# Nanobody designs against 8-oxo-dGTP diphosphatase

The target is 8-oxo-dGTP diphosphatase from Bacillota.

Target sequence: MKSPVTTLCYIEQDDKYLMLHRIKKKNDLNEDKWVGIGGHAEEGESPEDCLLREAMEETGLSLTSYQFRGLVTFVSDKWGTEYMCLYTADGFEGEMIDCNEGCLEWIAKSKIPELNLWTGDLIFFRLLEEKVPFFSLKLRYEGDLLAEWQLNGKDMTGTVLSDEKWKEILDSLKQV

Starting nanobody, with residues numbered in order along the chain, as in the target: EVQLVESGGGLVQAGGSLRLSCVASGITISSHHMAWYRQPPGNERDWVATIDGFILTYADSVKGRFTVSRDNAKNTLYLQMNSLEPEDTATYYCWDRNNNIWGQGTLVTVSS

Co-folded model of the target and the binder:
Amino acid sequence: MKSPVTTLCYIEQDDKYLMLHRIKKKNDLNEDKWVGIGGHAEEGESPEDCLLREAMEETGLSLTSYQFRGLVTFVSDKWGTEYMCLYTADGFEGEMIDCNEGCLEWIAKSKIPELNLWTGDLIFFRLLEEKVPFFSLKLRYEGDLLAEWQLNGKDMTGTVLSDEKWKEILDSLKQV
Amino acid sequence: EVQLVESGGGLVQAGGSLRLSCVASGITISSHHMAWYRQPPGNERDWVATIDGFILTYADSVKGRFTVSRDNAKNTLYLQMNSLEPEDTATYYCWDRNNNIWGQGTLVTVSS
């Protein structure tokens, strides 16, 4: 598949997200970045099938409560395009295992902006924290630079995301 | 060579304002992840604010009072600090995460 469907999940507990620090060096597009849990949907899987399988494989956790929050179109000049089904999960069972792709850590939501992230992740973290309705977010990168982004089809490139601008965006999203 | 130089610190009364500057040389900061940190006396360095491209984020303790901004023509990062409290007393540092370069810091003292 030229543009695969993937899942991305932020498992949450006690005002923290479970984050994966990608420190394995196997030509990884997320090398040394902090990301959520997820991966490529396999043949015949729904996004939820993929979500549950990847959570088990990467964390050992069985998700019992989760929510489809948005579609993130990730575009990279180096790695191509992925359509990422973005979830949060606030219910799970089981004990965490070691992850082959890096180190799992519970990170306080207030500390997220300090992490080495894909820059555009800060946009959807704000949307997730504000509990906005289901959204479509395009994030296009040239290397590590966020070169273009769209929210629900509206070009937002070059918009400075001040507190005032965020208020404007969030107000418009909550008036469905 | 990449260098970050902070300025604008000083003594200010509670409720007052200051504007800190961080002049970058050897890089163009418009595309970089730049941050302000502060180190209160006898304490560890705390994150204050981030500007990454055009995305701005703030620590809860400064939200609504501090504003980070960037002037691309001057290759300078700013921190506008309003409604200062004694708890804001610290040495303030500018950080370029892309190059892992810190400035030398500028001291802000807020008196009650």

All structures and binding outcomes described here come from computation; none has been measured in a laboratory.

## CDR2 along the target's Leu146–Asp163 surface

The first design makes the swap L56R in CDR2. It is predicted to bind worse than the starting design, which stays the incumbent. Leu56 of the binder rests against the target's Val160, Leu161 and Ser162, a largely greasy patch. The model finds no reliable placement for the arginine, so its new contacts can't be described. A likely reason for the drop is that a charged side chain is a poor replacement for leucine beside Val160 and Leu161.

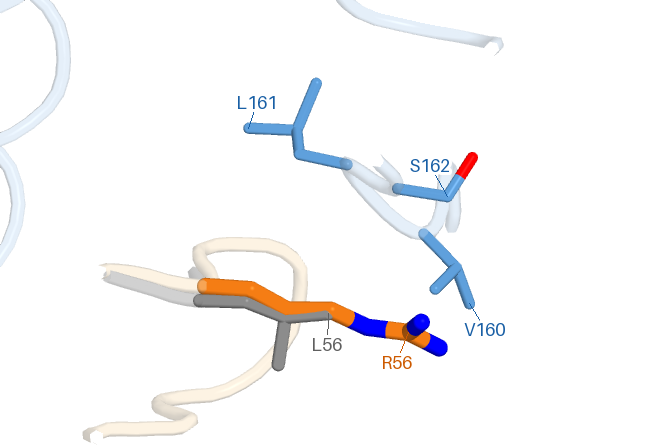
The swap L56R near the target's Val160, Leu161 and Ser162, with the old side chain in gray, the new one in orange and the target's residues in blue. Dashes in these pictures mark polar contacts in a single prediction; the text counts only contacts that most of the models share.

The next design carries G53N, also in CDR2. By the model it is about as likely to bind as the incumbent, and it is not carried forward. Gly53 has no lasting contact with the target. Asn53 gains one, a hydrogen bond from its side chain to the backbone of the target's Leu146. Elsewhere, however, the binder's Tyr37 loses its hydrogen bond to the target's Glu114. The gain and the loss may roughly cancel.

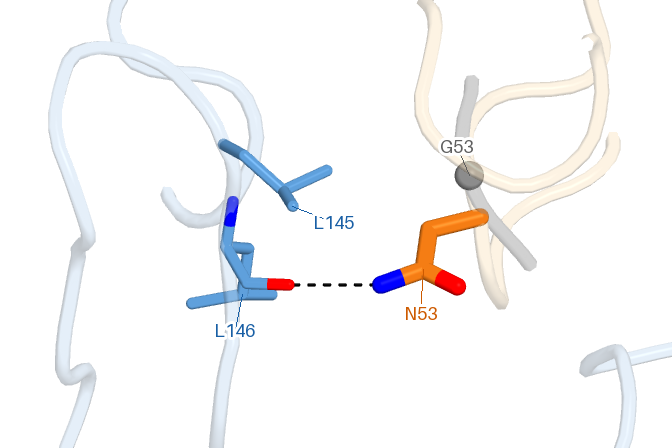
The swap G53N near the target's Leu145 and Leu146.

Y58W changes a residue at the end of CDR2. This design underperforms the incumbent in silico, so Tyr58 stays. The tyrosine sits at the rim of the interface, where it only grazes the target's Asp163. Tryptophan is larger, and the model can't settle on a position for it. The extra bulk may be hard to accommodate here, though with so little contact to begin with, the structures offer no firm explanation.

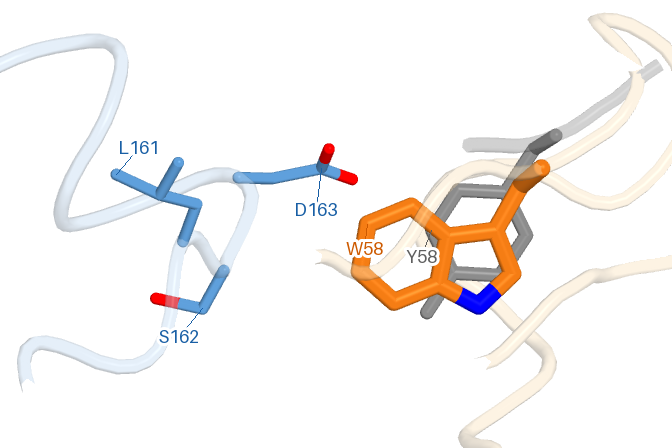
The swap Y58W near the target's Leu161, Ser162 and Asp163.

With F54N, a large aromatic residue in CDR2 gives way to a small polar one. The design is predicted to bind better and becomes the incumbent. Phe54 lies against the target's Leu146, Trp149, Thr159 and Val160, while its backbone hydrogen-bonds with the backbone of Leu161. Asn54 keeps that backbone bond and the contacts with Thr159 and Val160, but gives up Leu146 and Trp149. Counting contacts would therefore point the other way. One possible reading is that a small polar side chain suits this spot better than a greasy one, even at the cost of touching less of the target.

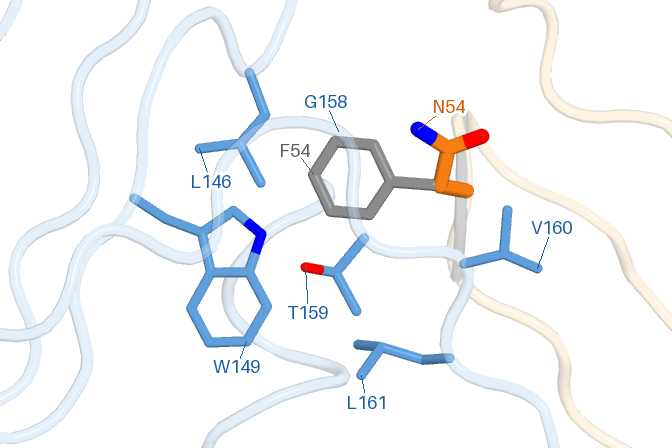
The swap F54N near the target's Leu146, Trp149, Gly158, Thr159, Val160 and Leu161.

## CDR2 between the Thr119 helix and the Val160 loop

D52L replaces a charged CDR2 residue with a greasy one. It is predicted to bind far worse, and the incumbent keeps Asp52. That aspartate hydrogen-bonds to Thr119 on a target helix and also packs against it. Leucine has no side-chain group able to form such a bond, which probably accounts for at least part of the loss. Its own position is too uncertain in the model to say what it touches instead.

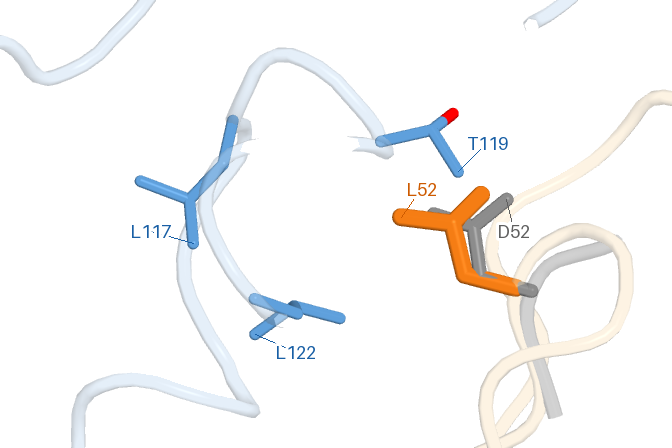
The swap D52L near the target's Leu117, Thr119 and Leu122.

G53N is tried once more, now alongside Asn54. The model again separates it little from the incumbent, and Gly53 is retained. Asn53 reaches the target's Leu146 as before, bonding to its backbone through the side chain, and this time it also packs against that residue. Tyr37 once more loses its bond to the target's Glu114. As in the earlier background, a local gain seems to be offset by a loss at a distance.

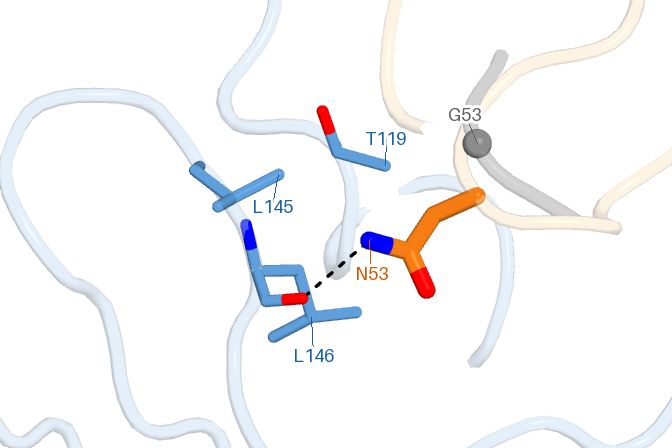
The swap G53N near the target's Thr119, Leu145 and Leu146.

L56G removes the leucine side chain altogether. This design is much less likely to bind, by the model, and goes no further. In the incumbent, Leu56 packs against the target's Leu161 and Ser162. Glycine has no side chain with which to cover them, and the prediction no longer places this residue with confidence. Losing that greasy contact is the simplest explanation.

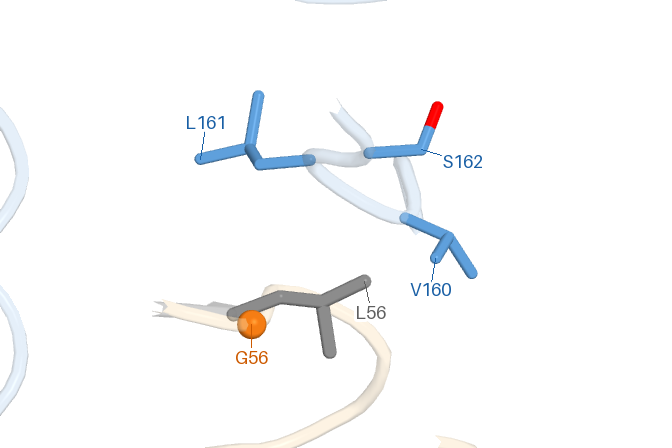
The swap L56G, with the variant laid onto the earlier design's pose, near the target's Val160, Leu161 and Ser162.

I55L exchanges one greasy CDR2 side chain for another of the same size. Even so, it is predicted to bind far worse, and Ile55 remains in the incumbent. Ile55 packs against the target's Thr119, Leu122, Ile123 and Leu161, bridging the helix and the neighboring loop. The model gives Leu55 no dependable position. Since size and greasiness are nearly unchanged, the difference in branching may be what matters, although the contacts can't confirm it.

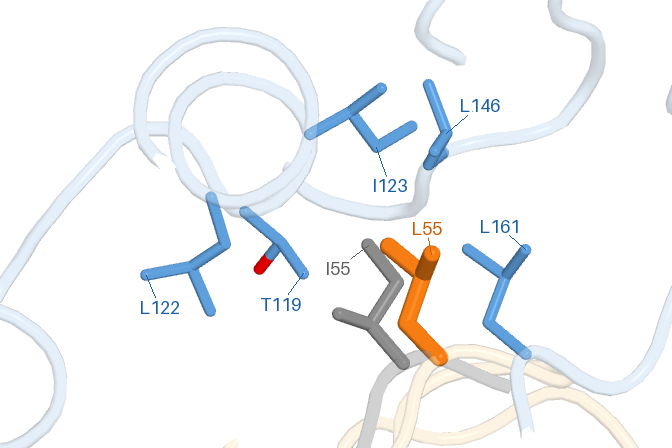
The swap I55L near the target's Thr119, Leu122, Ile123, Leu146 and Leu161.

## From the end of CDR2 to CDR1

Y58T puts a small polar residue at the end of CDR2. It outperforms the incumbent in silico and takes its place. Thr58 does no more at the target's Asp163 than Tyr58 did: both make only slight contact. The visible change is next door, where the backbone of the binder's Leu56 gains a hydrogen bond with the backbone of the target's Leu161. The smaller side chain may make that easier, but the link is an inference.

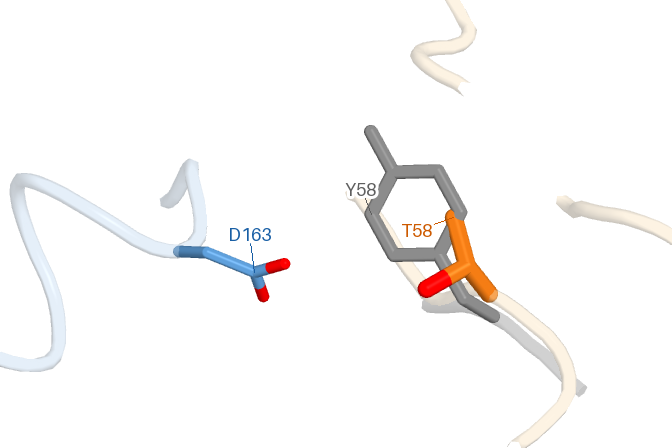
The swap Y58T near the target's Asp163.

D52K reverses the charge at position 52. The design is predicted to bind worse, so the incumbent is unchanged. Lys52 still packs against the target's Thr119, but its side chain now hydrogen-bonds to the backbone of Leu117 instead of to Thr119. The binder's His33 also picks up a side-chain bond to the backbone of the target's Pro113. These gains don't appear to make up for losing the bond to Thr119, perhaps because the longer, positively charged lysine fits that site less well.

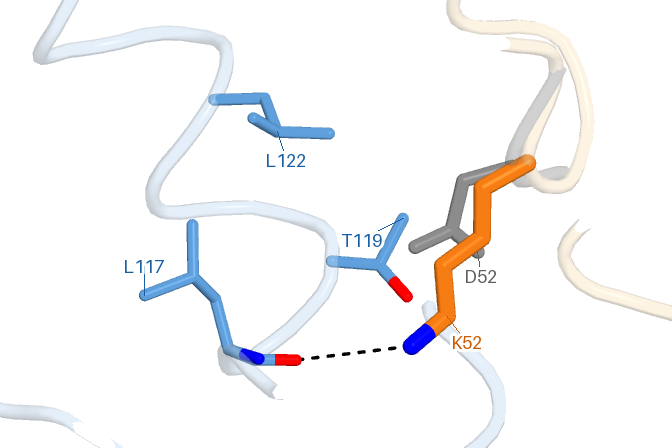
The swap D52K near the target's Leu117, Thr119 and Leu122.

H33P moves to CDR1. The model rates the design about level with the incumbent, and the swap is not kept. His33 makes only slight contact with the target's Pro113 and Leu115 in this background, and Pro33 makes no lasting contact at all. Meanwhile the binder's Tyr37 now packs against the target's Glu114. With little to lose at position 33, a near-neutral result is unsurprising.

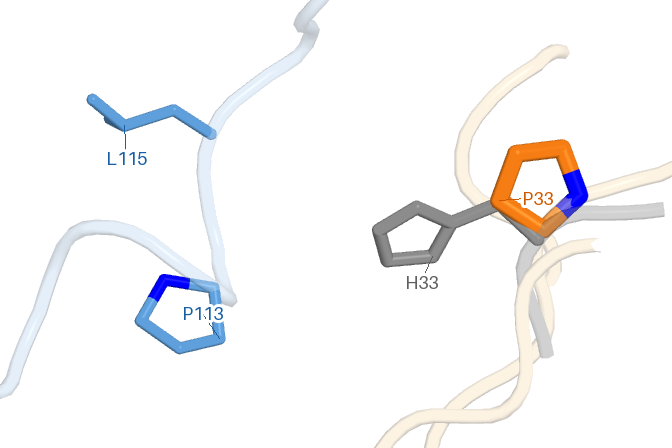
The swap H33P near the target's Pro113 and Leu115.

N54I returns a greasy side chain to position 54. It is predicted to bind far worse, and Asn54 stays. The asparagine packs against the target's Val160, and its backbone shares a hydrogen bond with that of Leu161. For Ile54 the model offers no trustworthy position, so the fate of those contacts is unclear. The result is consistent with a preference for a polar side chain here, despite the greasy valine close by.

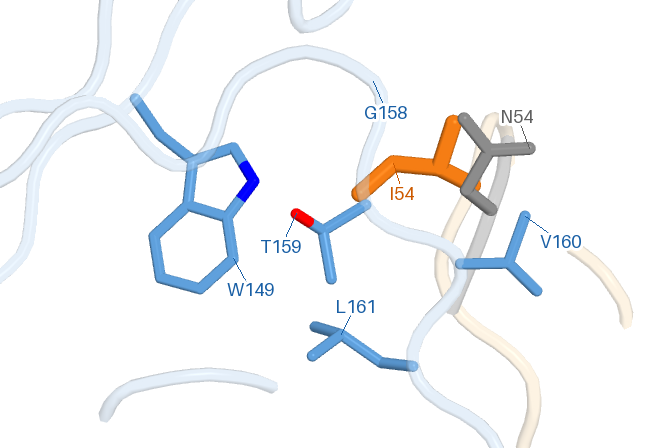
The swap N54I near the target's Trp149, Gly158, Thr159, Val160 and Leu161.

D52N removes the charge at position 52 while keeping the side chain's size and its ability to hydrogen-bond. The design is more likely to bind, by the model, and becomes the incumbent. Asn52 preserves both the bond to the target's Thr119 and the packing against it, and adds contact with Leu122. His33 also gains a side-chain hydrogen bond to the backbone of the target's Pro113. A neutral side chain may simply sit more comfortably beside Leu122 than a charged one.

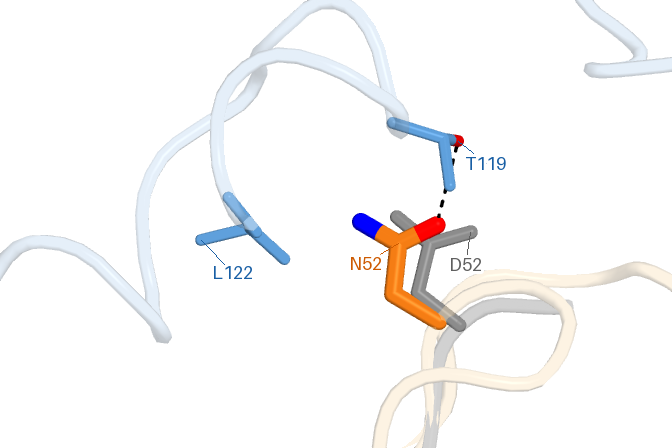
The swap D52N near the target's Thr119 and Leu122.

## CDR2 from Pro113 to the Val160 loop

T50P alters the start of CDR2. It is predicted to bind far worse, and the incumbent stands. Thr50 only brushes the target's Pro113, whereas Pro50 packs against it. Around it, the binder's Asp46 forms a salt bridge with the target's Lys111 but also comes close to Glu114, which carries the same charge, and Trp47 gains a hydrogen bond to Glu114. Against this, three bonds vanish: His33 to the backbone of Pro113, Tyr37 to Glu114, and Asn52 to Thr119. Proline's rigidity may disturb these neighbors, and their loss plausibly outweighs the new contacts.

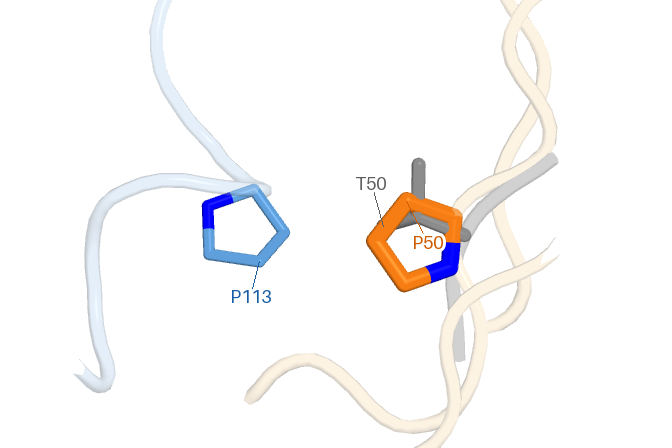
The swap T50P near the target's Pro113.

N54F restores the original phenylalanine, now alongside Asn52 and Thr58. It underperforms the incumbent by a wide margin in silico and is dropped. Phe54 packs against the target's Leu146, Trp149 and Leu161, and the backbone bond with Leu161 survives. The contacts look richer than those of Asn54, so they don't explain the result. It may be that a large greasy side chain is poorly suited to this position, whatever it touches.

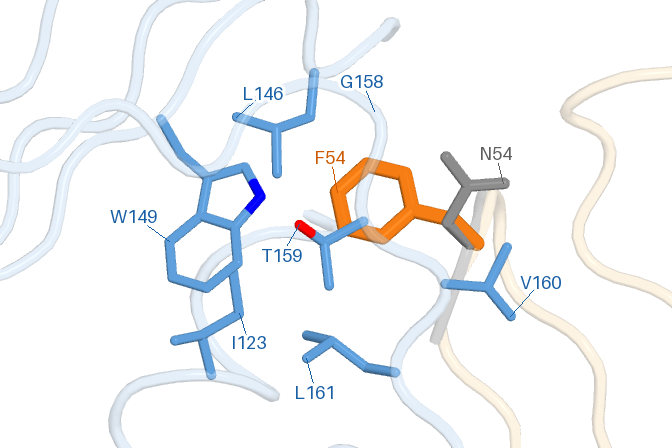
The swap N54F near the target's Ile123, Leu146, Trp149, Gly158, Thr159, Val160 and Leu161.

G53E adds a long, negatively charged side chain in CDR2. The design is predicted to bind far worse, leaving Gly53 in the incumbent. Glycine makes only slight contact with the target's Thr119. Glu53 packs against Thr119, Leu145 and Leu146, and its side chain hydrogen-bonds to the backbone of Leu146. In exchange, the binder's Asn52 loses its packing against Leu122. Placing a charge beside two leucines is a plausible cost, one the neutral Asn53 avoided while making a similar bond.

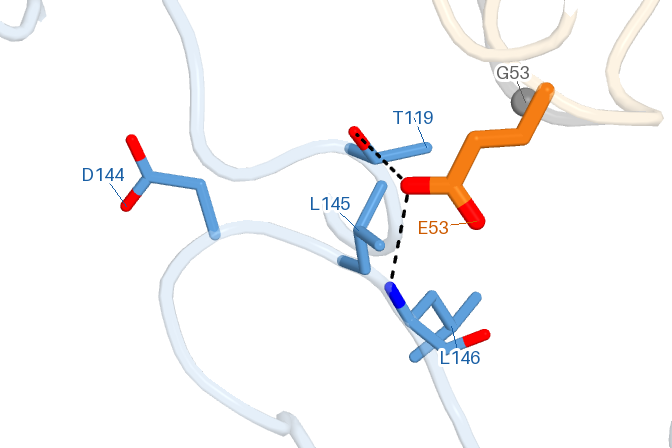
The swap G53E near the target's Thr119, Asp144, Leu145 and Leu146.

L56R is tested in the improved background. It is much less likely to bind than the incumbent, by the model, and Leu56 is kept. Here the leucine packs against the target's Val160 and Ser162, and its backbone bonds with that of Leu161. Arg56 again has no well-defined position. The same inference holds as before: a charged side chain does not replace a greasy one well at this patch.

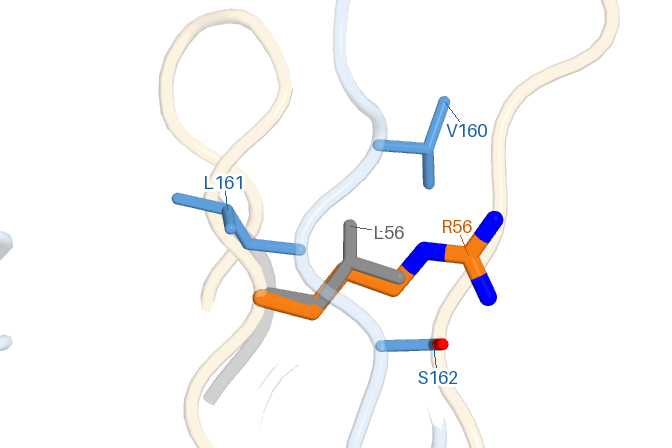
The swap L56R near the target's Val160, Leu161 and Ser162.

T50R places a long, positively charged side chain at the start of CDR2. It is predicted to bind far worse, and Thr50 remains. Arg50 packs against the target's Pro113 and Glu114, contacts that look favorable in isolation. But His33 loses its bond to the backbone of Pro113, Tyr37 its bond to Glu114, and Trp47 its packing against Glu114. The bulky arginine probably crowds out these neighbors.

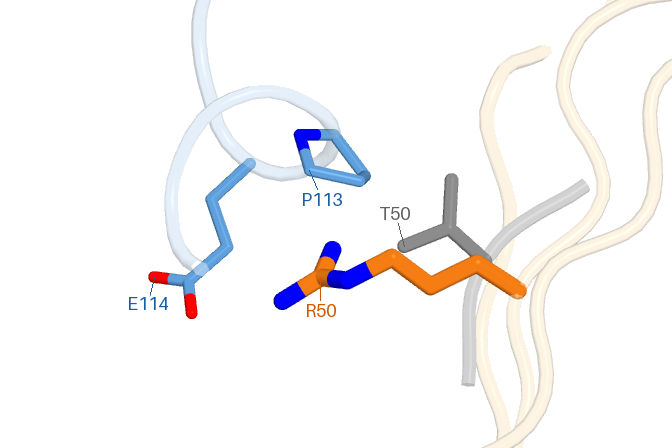
The swap T50R near the target's Pro113 and Glu114.

## The assembled interface

The best design overall combines F54N/Y58T/D52N, and it is predicted to bind far better than the starting design.

Best design: EVQLVESGGGLVQAGGSLRLSCVASGITISSHHMAWYRQPPGNERDWVATINGNILTTADSVKGRFTVSRDNAKNTLYLQMNSLEPEDTATYYCWDRNNNIWGQGTLVTVSS

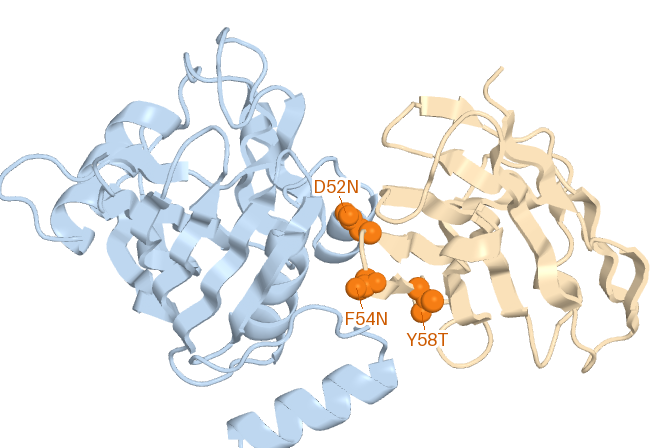
The whole complex of the best design, with the target in pale blue, the binder in pale orange, and the side chains that differ from the start (D52N, F54N and Y58T) as orange spheres.

## What this target wants from a binder

The predictions favor a CDR2 that alternates small polar side chains with well-fitted greasy ones. Position 52 needs to hydrogen-bond to the target's Thr119 without carrying a charge: asparagine is favored over aspartate, and both over leucine or lysine. Position 54 favors asparagine over phenylalanine and isoleucine, even where phenylalanine touches more of the target.

Between and beside these, Ile55 and Leu56 supply the greasy contacts. Ile55 covers Thr119, Leu122, Ile123 and Leu161, and even leucine is a poor stand-in. Leu56 covers the Val160–Ser162 stretch, where neither arginine nor glycine is predicted to serve. At position 58, on the rim, threonine is favored over tyrosine, and tryptophan is disfavored; why is less certain, since the direct contact is slight throughout.

Near Pro113 and Glu114, the framework residues Tyr37 and Trp47 work together with His33. Thr50 is best left small, as both proline and arginine gain contacts of their own while neighboring ones are lost. Position 33 looked tolerant of proline, but that was tested before His33 gained its bond to Pro113, so the tolerance may not carry over. Position 53 accepts glycine or asparagine about equally, but not glutamate.

The broader lesson is to avoid judging a swap by its new contacts alone. Several designs touch more of the target at the changed position yet are predicted to bind worse, sometimes with bonds lost nearby. The predictions favor swaps that keep the surrounding network intact.